User: The site on PemK, a bacterial growth inhibitor, is mostly a helical stretch where valines and a proline lie among arginines and small polar side chains. How does a nanobody cover the greasy parts while accommodating the polar ones?

The target is: MTHLAYRTSRSLLFPNGLATRTRGLLADFNRWDIVSVPFPYTNRPVEQRRPALVIGQHRTEGSPHLLWVLMITSASHRQWYGDVLVSDRVEAGLPAESLVRTAKIATIEAADARRIGVLPPVDRVGVQTFIRSNLSESVVG

The starting nanobody is: QVQLVESGGGLVQAGGSLRLSCAASGFTSDRLLVYWYRQAPGKEREWVAAISWRDGNTEYADSVKGRFTISRDNAKNTVYLQMNSLKPEDTAVYYCYVKSLGDYWGQGTQVTVSA

This is the structural model for those sequences.
Amino acid sequence: MTHLAYRTSRSLLFPNGLATRTRGLLADFNRWDIVSVPFPYTNRPVEQRRPALVIGQHRTEGSPHLLWVLMITSASHRQWYGDVLVSDRVEAGLPAESLVRTAKIATIEAADARRIGVLPPVDRVGVQTFIRSNLSESVVG
Amino acid sequence: QVQLVESGGGLVQAGGSLRLSCAASGFTSDRLLVYWYRQAPGKEREWVAAISWRDGNTEYADSVKGRFTISRDNAKNTVYLQMNSLKPEDTAVYYCYVKSLGDYWGQGTQVTVSA
């Protein structure tokens, strides 16, 4: 187990004490961030985390801070239509060649996420195209 | 069948502008991703800009943000790269690349920016 690629956010220590700055420092995620999240709902016998791509978030006072994410999988798995290869795994913080699986959208609590990298800009147009295609074929207005 | 034809390259002085064109035909899907790449002599090919054919979403390499604009004209099946504030380091062969079910590269067009 040599892949402790990231730490819990020690940067969340708050040198100034201002509440509004505290909210900004806590869970400061952006679209295109790559995060490590707990393995989704399917309950696992060991502590495992999976990479995911942030595509949106809900941050409203009085509500849980949520991230909307696409799951990321190994490029060694069978490719699905709509998978986007991550062109630079180092920038993305990923240990191996990986695919953004645009068909696997999930919601996670931001408090459970840790930022590990960012999706290379060259890959973003492909991700946007497949997300929009998937959503336009749904009941989303 | 599938064809990509670049045009618009040439010689221009630093600070000048050029517009490259990539005429794309023979594709059966509107989910095309269209890219501009460039390659200077002795260097690896590098990405410049991308556009989604269907949605018009764009992305740019940091080195060209604010100076280059990628756009499309669906009626003409053509993607453009407007290059402004050109610098000598922009000198390269510029390639149109389309990702669809396969990978399709144009033949390239030379852009030379003199000091």

Reply: That depends on which side chain faces which patch. All structures and binding effects here are computed, and none of these binders has been made or tested. Numbering is sequential along each chain, rather than by an antibody scheme.

The site spans the target's Pro121 to Ser136, plus Tyr81 in a loop. The nanobody meets it with CDR1, CDR2 and the framework residue Trp47. Each candidate carries one binder mutation and is compared with the parent, the best design so far.

User: Glu59 in CDR2 rests against the target's Arg124 and Val125. What happens with Glu59 to Arg?

Reply: Predicted binding is sharply reduced, and no reliable docked arrangement emerges. Placing a positive charge beside the target's Arg124 probably causes repulsion. Glu59 stays.

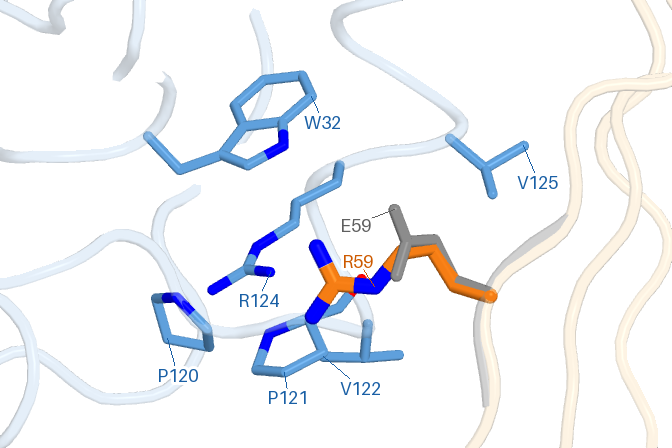
Glu59 to Arg, overlaid on the parent's pose near target Arg124 and Val125, with the old side chain gray, the new one orange and target residues blue. In every panel, a dashed line is a polar contact in that particular model; the text goes by what most predictions agree on, which may be fewer bonds.

User: Asn57, also in CDR2, touches the target's Gln128 and hydrogen-bonds to its Arg132. What about Asn57 to Ile?

Reply: This candidate outperforms the parent in silico and replaces it. Ile57 gives up the Arg132 bond but lies against both Val125 and Gln128. Nearby, the binder's Glu59 gains a hydrogen bond to Gln128, while its Ser52 loses one to Thr129. Covering the hydrophobic valine plausibly outweighs the lost bonds.

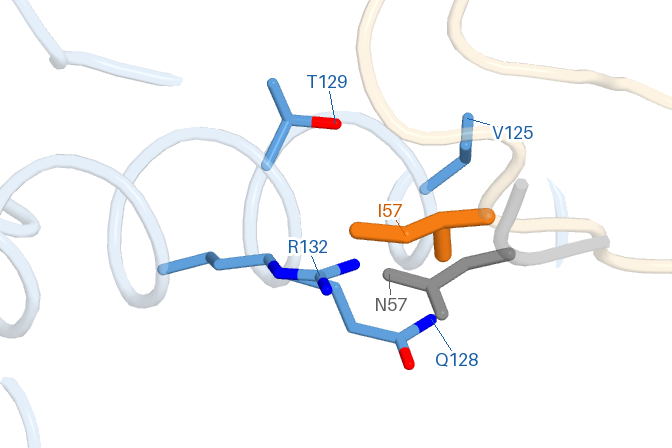
Asn57 to Ile, with target Val125, Gln128 and Arg132.

User: In CDR1, Arg31 hydrogen-bonds to the target's Tyr81. How does Arg31 to Asp fare?

Reply: Predicted binding is essentially unchanged, so Arg31 remains. Aspartate also bonds to Tyr81, whose hydroxyl can donate or accept a hydrogen bond. The sign of the charge seems to matter little here.

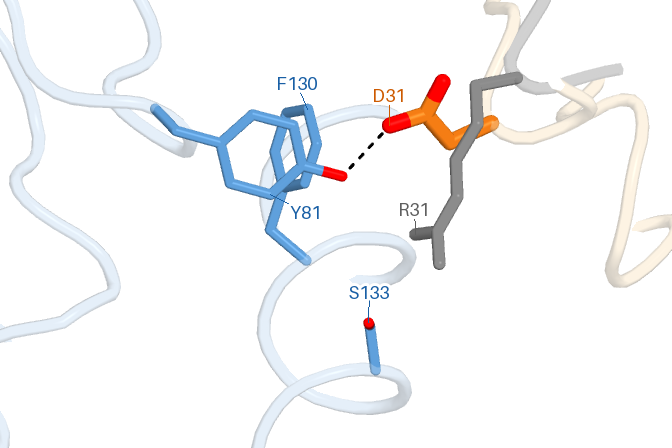
Arg31 to Asp, with target Tyr81, Phe130 and Ser133.

User: Glu59 now touches the target's Arg124 and Val125 and bonds to its Gln128. What does Glu59 to Ile do?

Reply: The modelled interaction gets much weaker, with no convincing placement of the nanobody, and the mutation is dropped. Isoleucine might suit Val125, but it can neither bond to Gln128 nor complement Arg124. Repulsion alone therefore cannot explain this position's sensitivity.

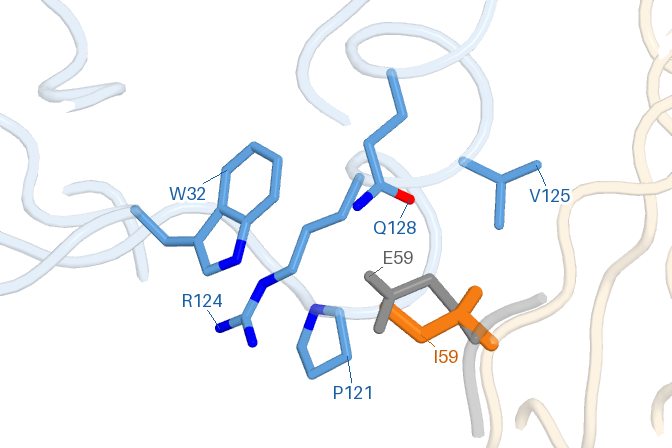
Glu59 to Ile, with target Arg124, Val125 and Gln128.

User: Asp55 in CDR2 lies against the target's Arg132. And Asp55 to Leu?

Reply: It is predicted to be neutral, and the parent stands. Leucine touches Thr129 as well as Arg132, and the binder's Arg31 picks up contact with Phe130. The added packing may just offset the loss of a negative charge near the arginine.

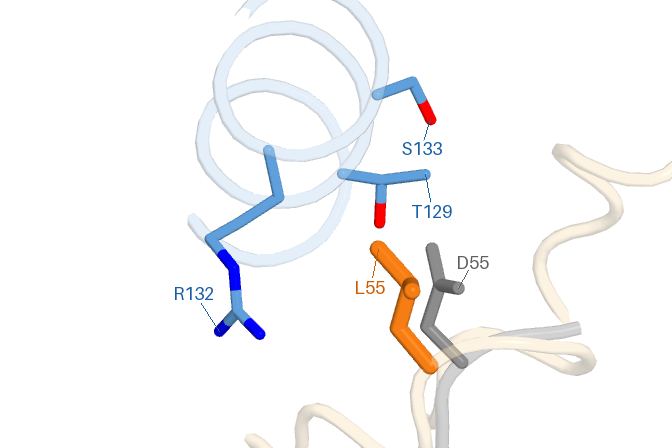
Asp55 to Leu, with target Thr129 and Arg132.

User: Ile57 sits on the target's Val125 and Gln128. What follows from Ile57 to Val?

Reply: The candidate is inferior by the score, so Ile57 is retained. Valine, one carbon smaller, still meets Gln128 but no longer reaches Val125. That suggests the length of the hydrophobic side chain matters.

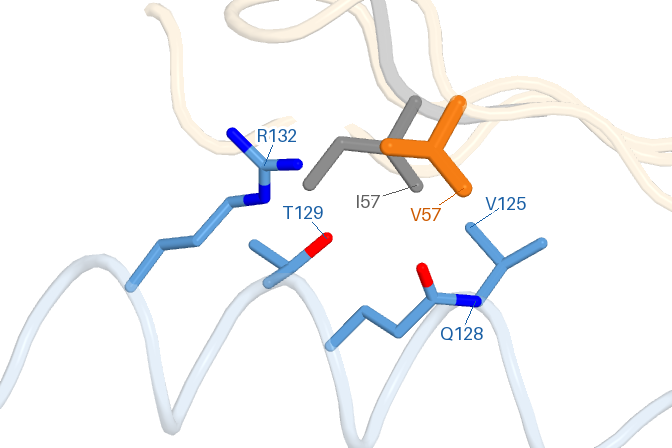
Ile57 to Val, with target Val125 and Gln128.

User: Back at Arg31, with its bond to the target's Tyr81, what about Arg31 to Trp?

Reply: Predicted binding stays about level, and the parent is kept. Tryptophan loses the Tyr81 bond and leans on Thr129 and Ser133 instead, apparently an even exchange.

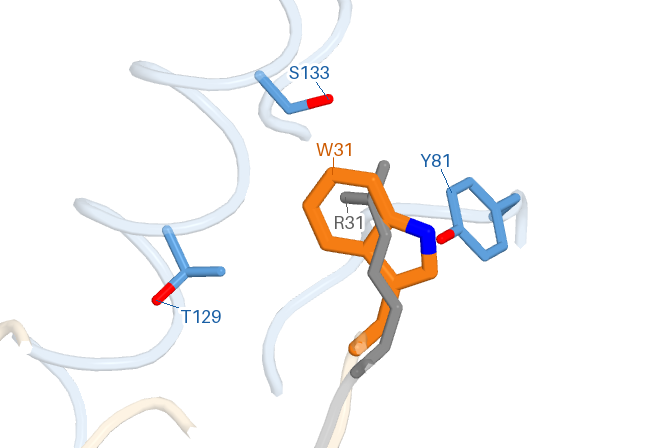
Arg31 to Trp, with target Tyr81, Thr129 and Ser133.

User: How does Ile57 to Glu compare, given the isoleucine's contacts with the target's Val125 and Gln128?

Reply: It underperforms in silico and is set aside. Glutamate touches Gln128 and forms a salt bridge with Arg132, but leaves Val125. The binder's Ser52 regains its bond to Thr129, while Glu59 loses its bond to Gln128. An exposed salt bridge competes with water, and probably cannot repay those losses.

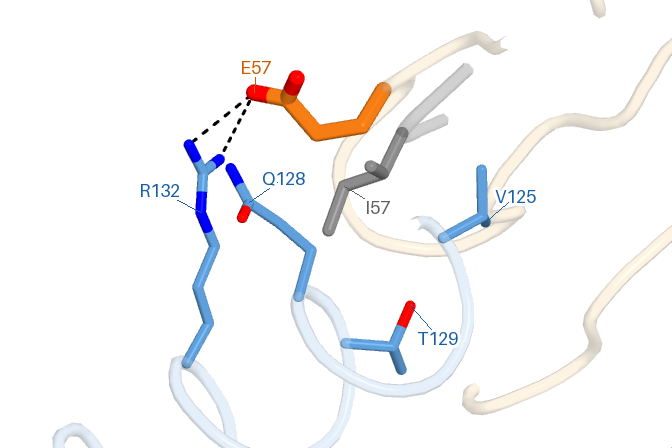
Ile57 to Glu, with target Val125, Gln128 and Arg132.

User: Leu33 in CDR1 lies over the target's Gly126. What is the effect of Leu33 to Arg?

Reply: It is predicted to be strongly deleterious, leaving no trustworthy model of the complex, so Leu33 stays. Glycine lets a partner come close to the helix backbone, and a long, charged side chain there likely lacks room or a compensating charge.

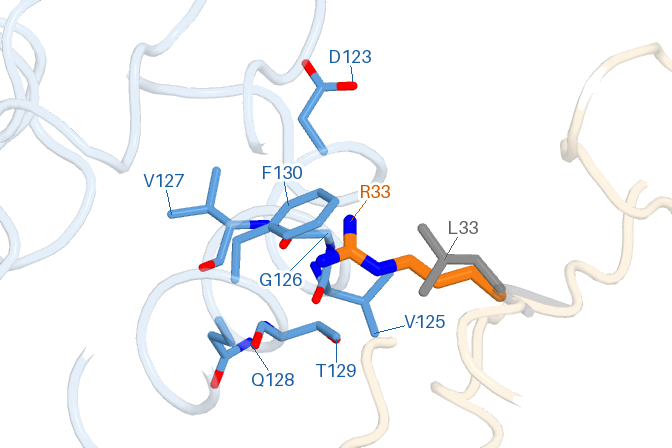
Leu33 to Arg, overlaid on the parent's pose near target Val125, Gly126 and Thr129.

User: Arg31 still bonds to the target's Tyr81. What happens with Arg31 to Ile?

Reply: The modelled interaction is about as strong as before, and the parent carries on. Ile31 makes no consistent contact with the target. Elsewhere in the binder, Leu33 gains contact with Val125 and Asp55 forms a salt bridge with Arg132, while Ile57 loses Val125 and Glu59 loses its Gln128 bond. These shifts may cancel, and the Tyr81 bond appears dispensable.

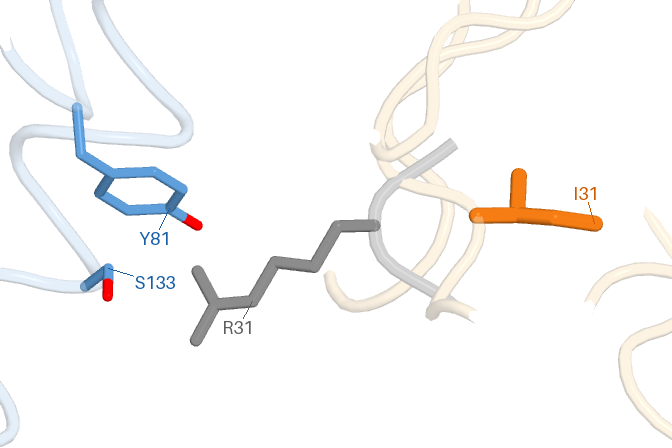
Arg31 to Ile, with target Tyr81 and Ser133.

User: Asp55 touches the target's Arg132. How about Asp55 to Phe?

Reply: Predicted binding is improved, and this becomes the parent. The ring spreads across Thr129, Arg132 and Ser133, the last of which leucine does not reach. A broad aromatic face probably covers this part of the helix more fully, and aromatic rings generally pair well with arginine.

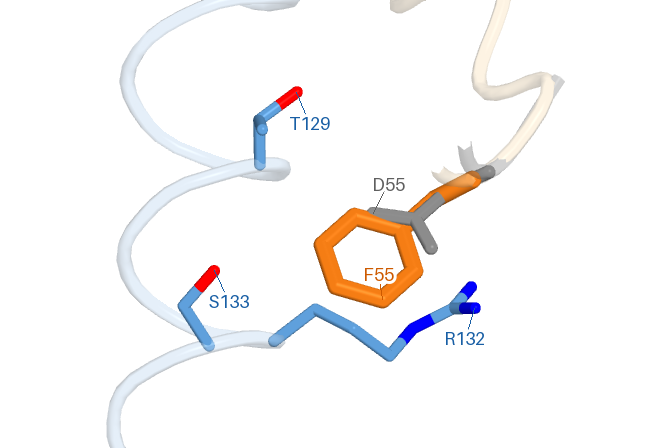
Asp55 to Phe, with target Thr129, Arg132 and Ser133.

User: Glu59 keeps its contacts with the target's Arg124 and Val125 and its bond to Gln128. What does Glu59 to Lys give?

Reply: The candidate is far inferior by the score and is discarded, with no dependable binding geometry. Like arginine, lysine removes the carboxylate and brings a positive charge toward Arg124, which is the likely cause.

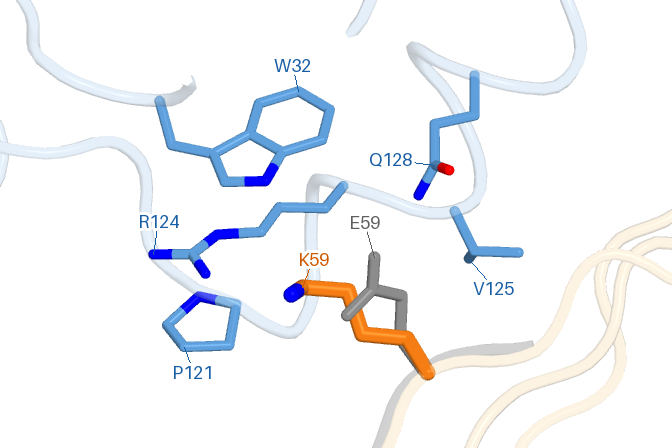
Glu59 to Lys, overlaid on the parent's pose near target Arg124, Val125 and Gln128.

User: In the current parent, Ser52 of CDR2 touches the target's Thr129 and again hydrogen-bonds to it. What about Ser52 to Asp?

Reply: The mutation is predicted to be neutral and is not carried forward. Aspartate keeps the contact with Thr129 without the hydrogen bond, so that bond seems to contribute little on balance.

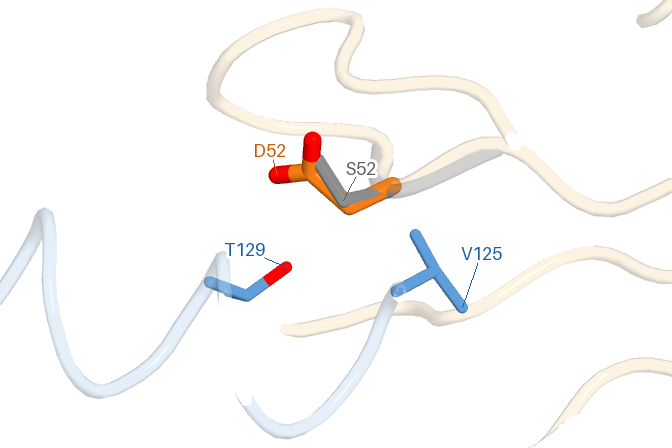
Ser52 to Asp, with target Val125 and Thr129.

User: And Glu59 to Ser, replacing the side chain that meets the target's Arg124, Val125 and Gln128?

Reply: The modelled interaction gets weaker, though less drastically than with the other replacements, and Glu59 stays. Serine only grazes Pro121 and Val125. It probably avoids the penalty of an ill-suited bulky group, but lacks glutamate's reach and charge.

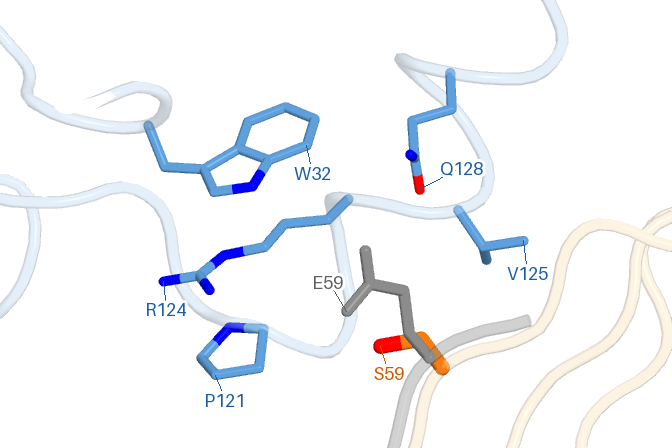
Glu59 to Ser, with target Pro121, Arg124, Val125 and Gln128.

User: Phe55 covers the target's Thr129, Arg132 and Ser133. How does Phe55 to Ile fare?

Reply: Predicted binding is reduced, so Phe55 is kept. Isoleucine touches only Arg132. Taken with the leucine result, this suggests that the ring's breadth matters more than hydrophobicity alone.

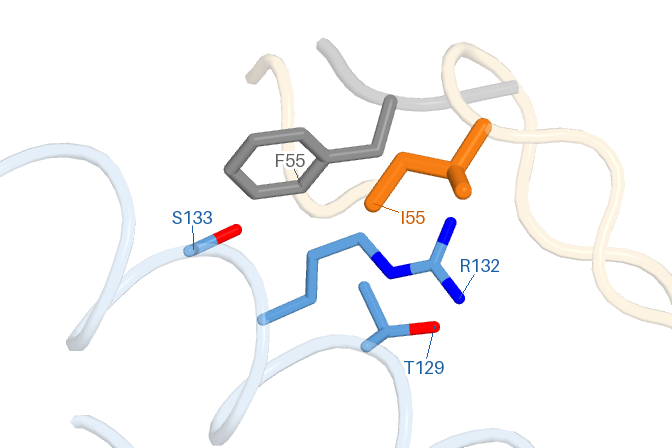
Phe55 to Ile, with target Thr129, Arg132 and Ser133.

User: With Arg31 bonded to the target's Tyr81, what comes of Arg31 to Asn?

Reply: It outperforms the parent in silico and is adopted. Asparagine hydrogen-bonds to both Tyr81 and Ser133 and nestles against Thr129 and Phe130. The binder's Arg54 also gains a bond to Ser133. A compact amide that both donates and accepts may combine bonding and packing in a way the other side chains here do not. Those replacements were modelled without Phe55, however, so the comparison is imperfect.

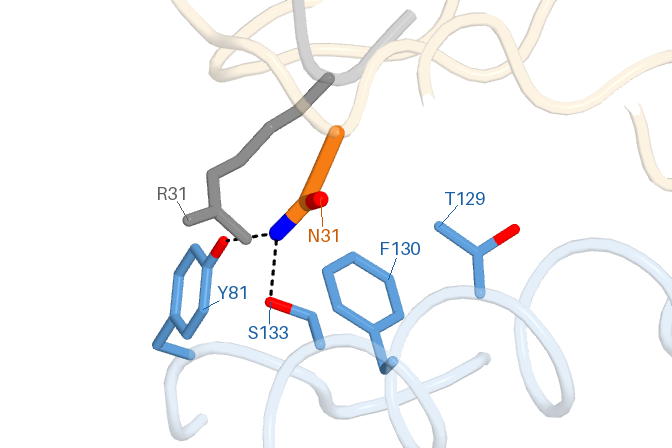
Arg31 to Asn, with target Tyr81, Thr129, Phe130 and Ser133.

User: Which design comes out best overall?

Reply: The one combining Asn57 to Ile, Asp55 to Phe and Arg31 to Asn. Its predicted binding is greatly improved over the start, and its interface is modelled with confidence.

Its sequence is: QVQLVESGGGLVQAGGSLRLSCAASGFTSDNLLVYWYRQAPGKEREWVAAISWRFGITEYADSVKGRFTISRDNAKNTVYLQMNSLKPEDTAVYYCYVKSLGDYWGQGTQVTVSA

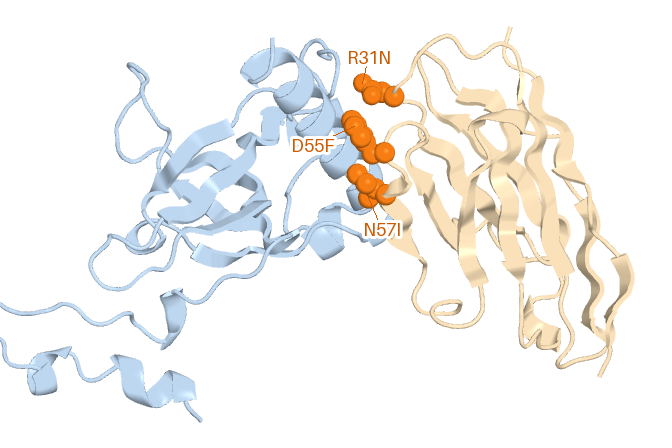
The whole final complex, with the target pale blue, the binder pale orange and side chains that differ from the start as orange spheres.

User: So what does this target want from a binder?

Reply: The predictions favor hydrophobic coverage along the helix, with polar groups at specific spots. In CDR2, they favor glutamate at 59 beside the target's Arg124 and Gln128, isoleucine at 57 to reach its Val125, and phenylalanine at 55 across its Thr129, Arg132 and Ser133. In CDR1, they favor keeping Leu33 over the target's Gly126. Position 31 is tolerant, but asparagine does best, linking the target's Tyr81 and Ser133. The binder's Tyr35, Trp47 and Ala50 cover the patch formed by Pro121, Val122 and Val125, though their importance is untested.

The predictions weigh most heavily against a positive or bulky hydrophobic side chain at 59 and arginine at 33. They also disfavor shortening 57 or 59, replacing the ring at 55 with an aliphatic group, and trading the contact between Ile57 and the target's Val125 for a salt bridge to Arg132.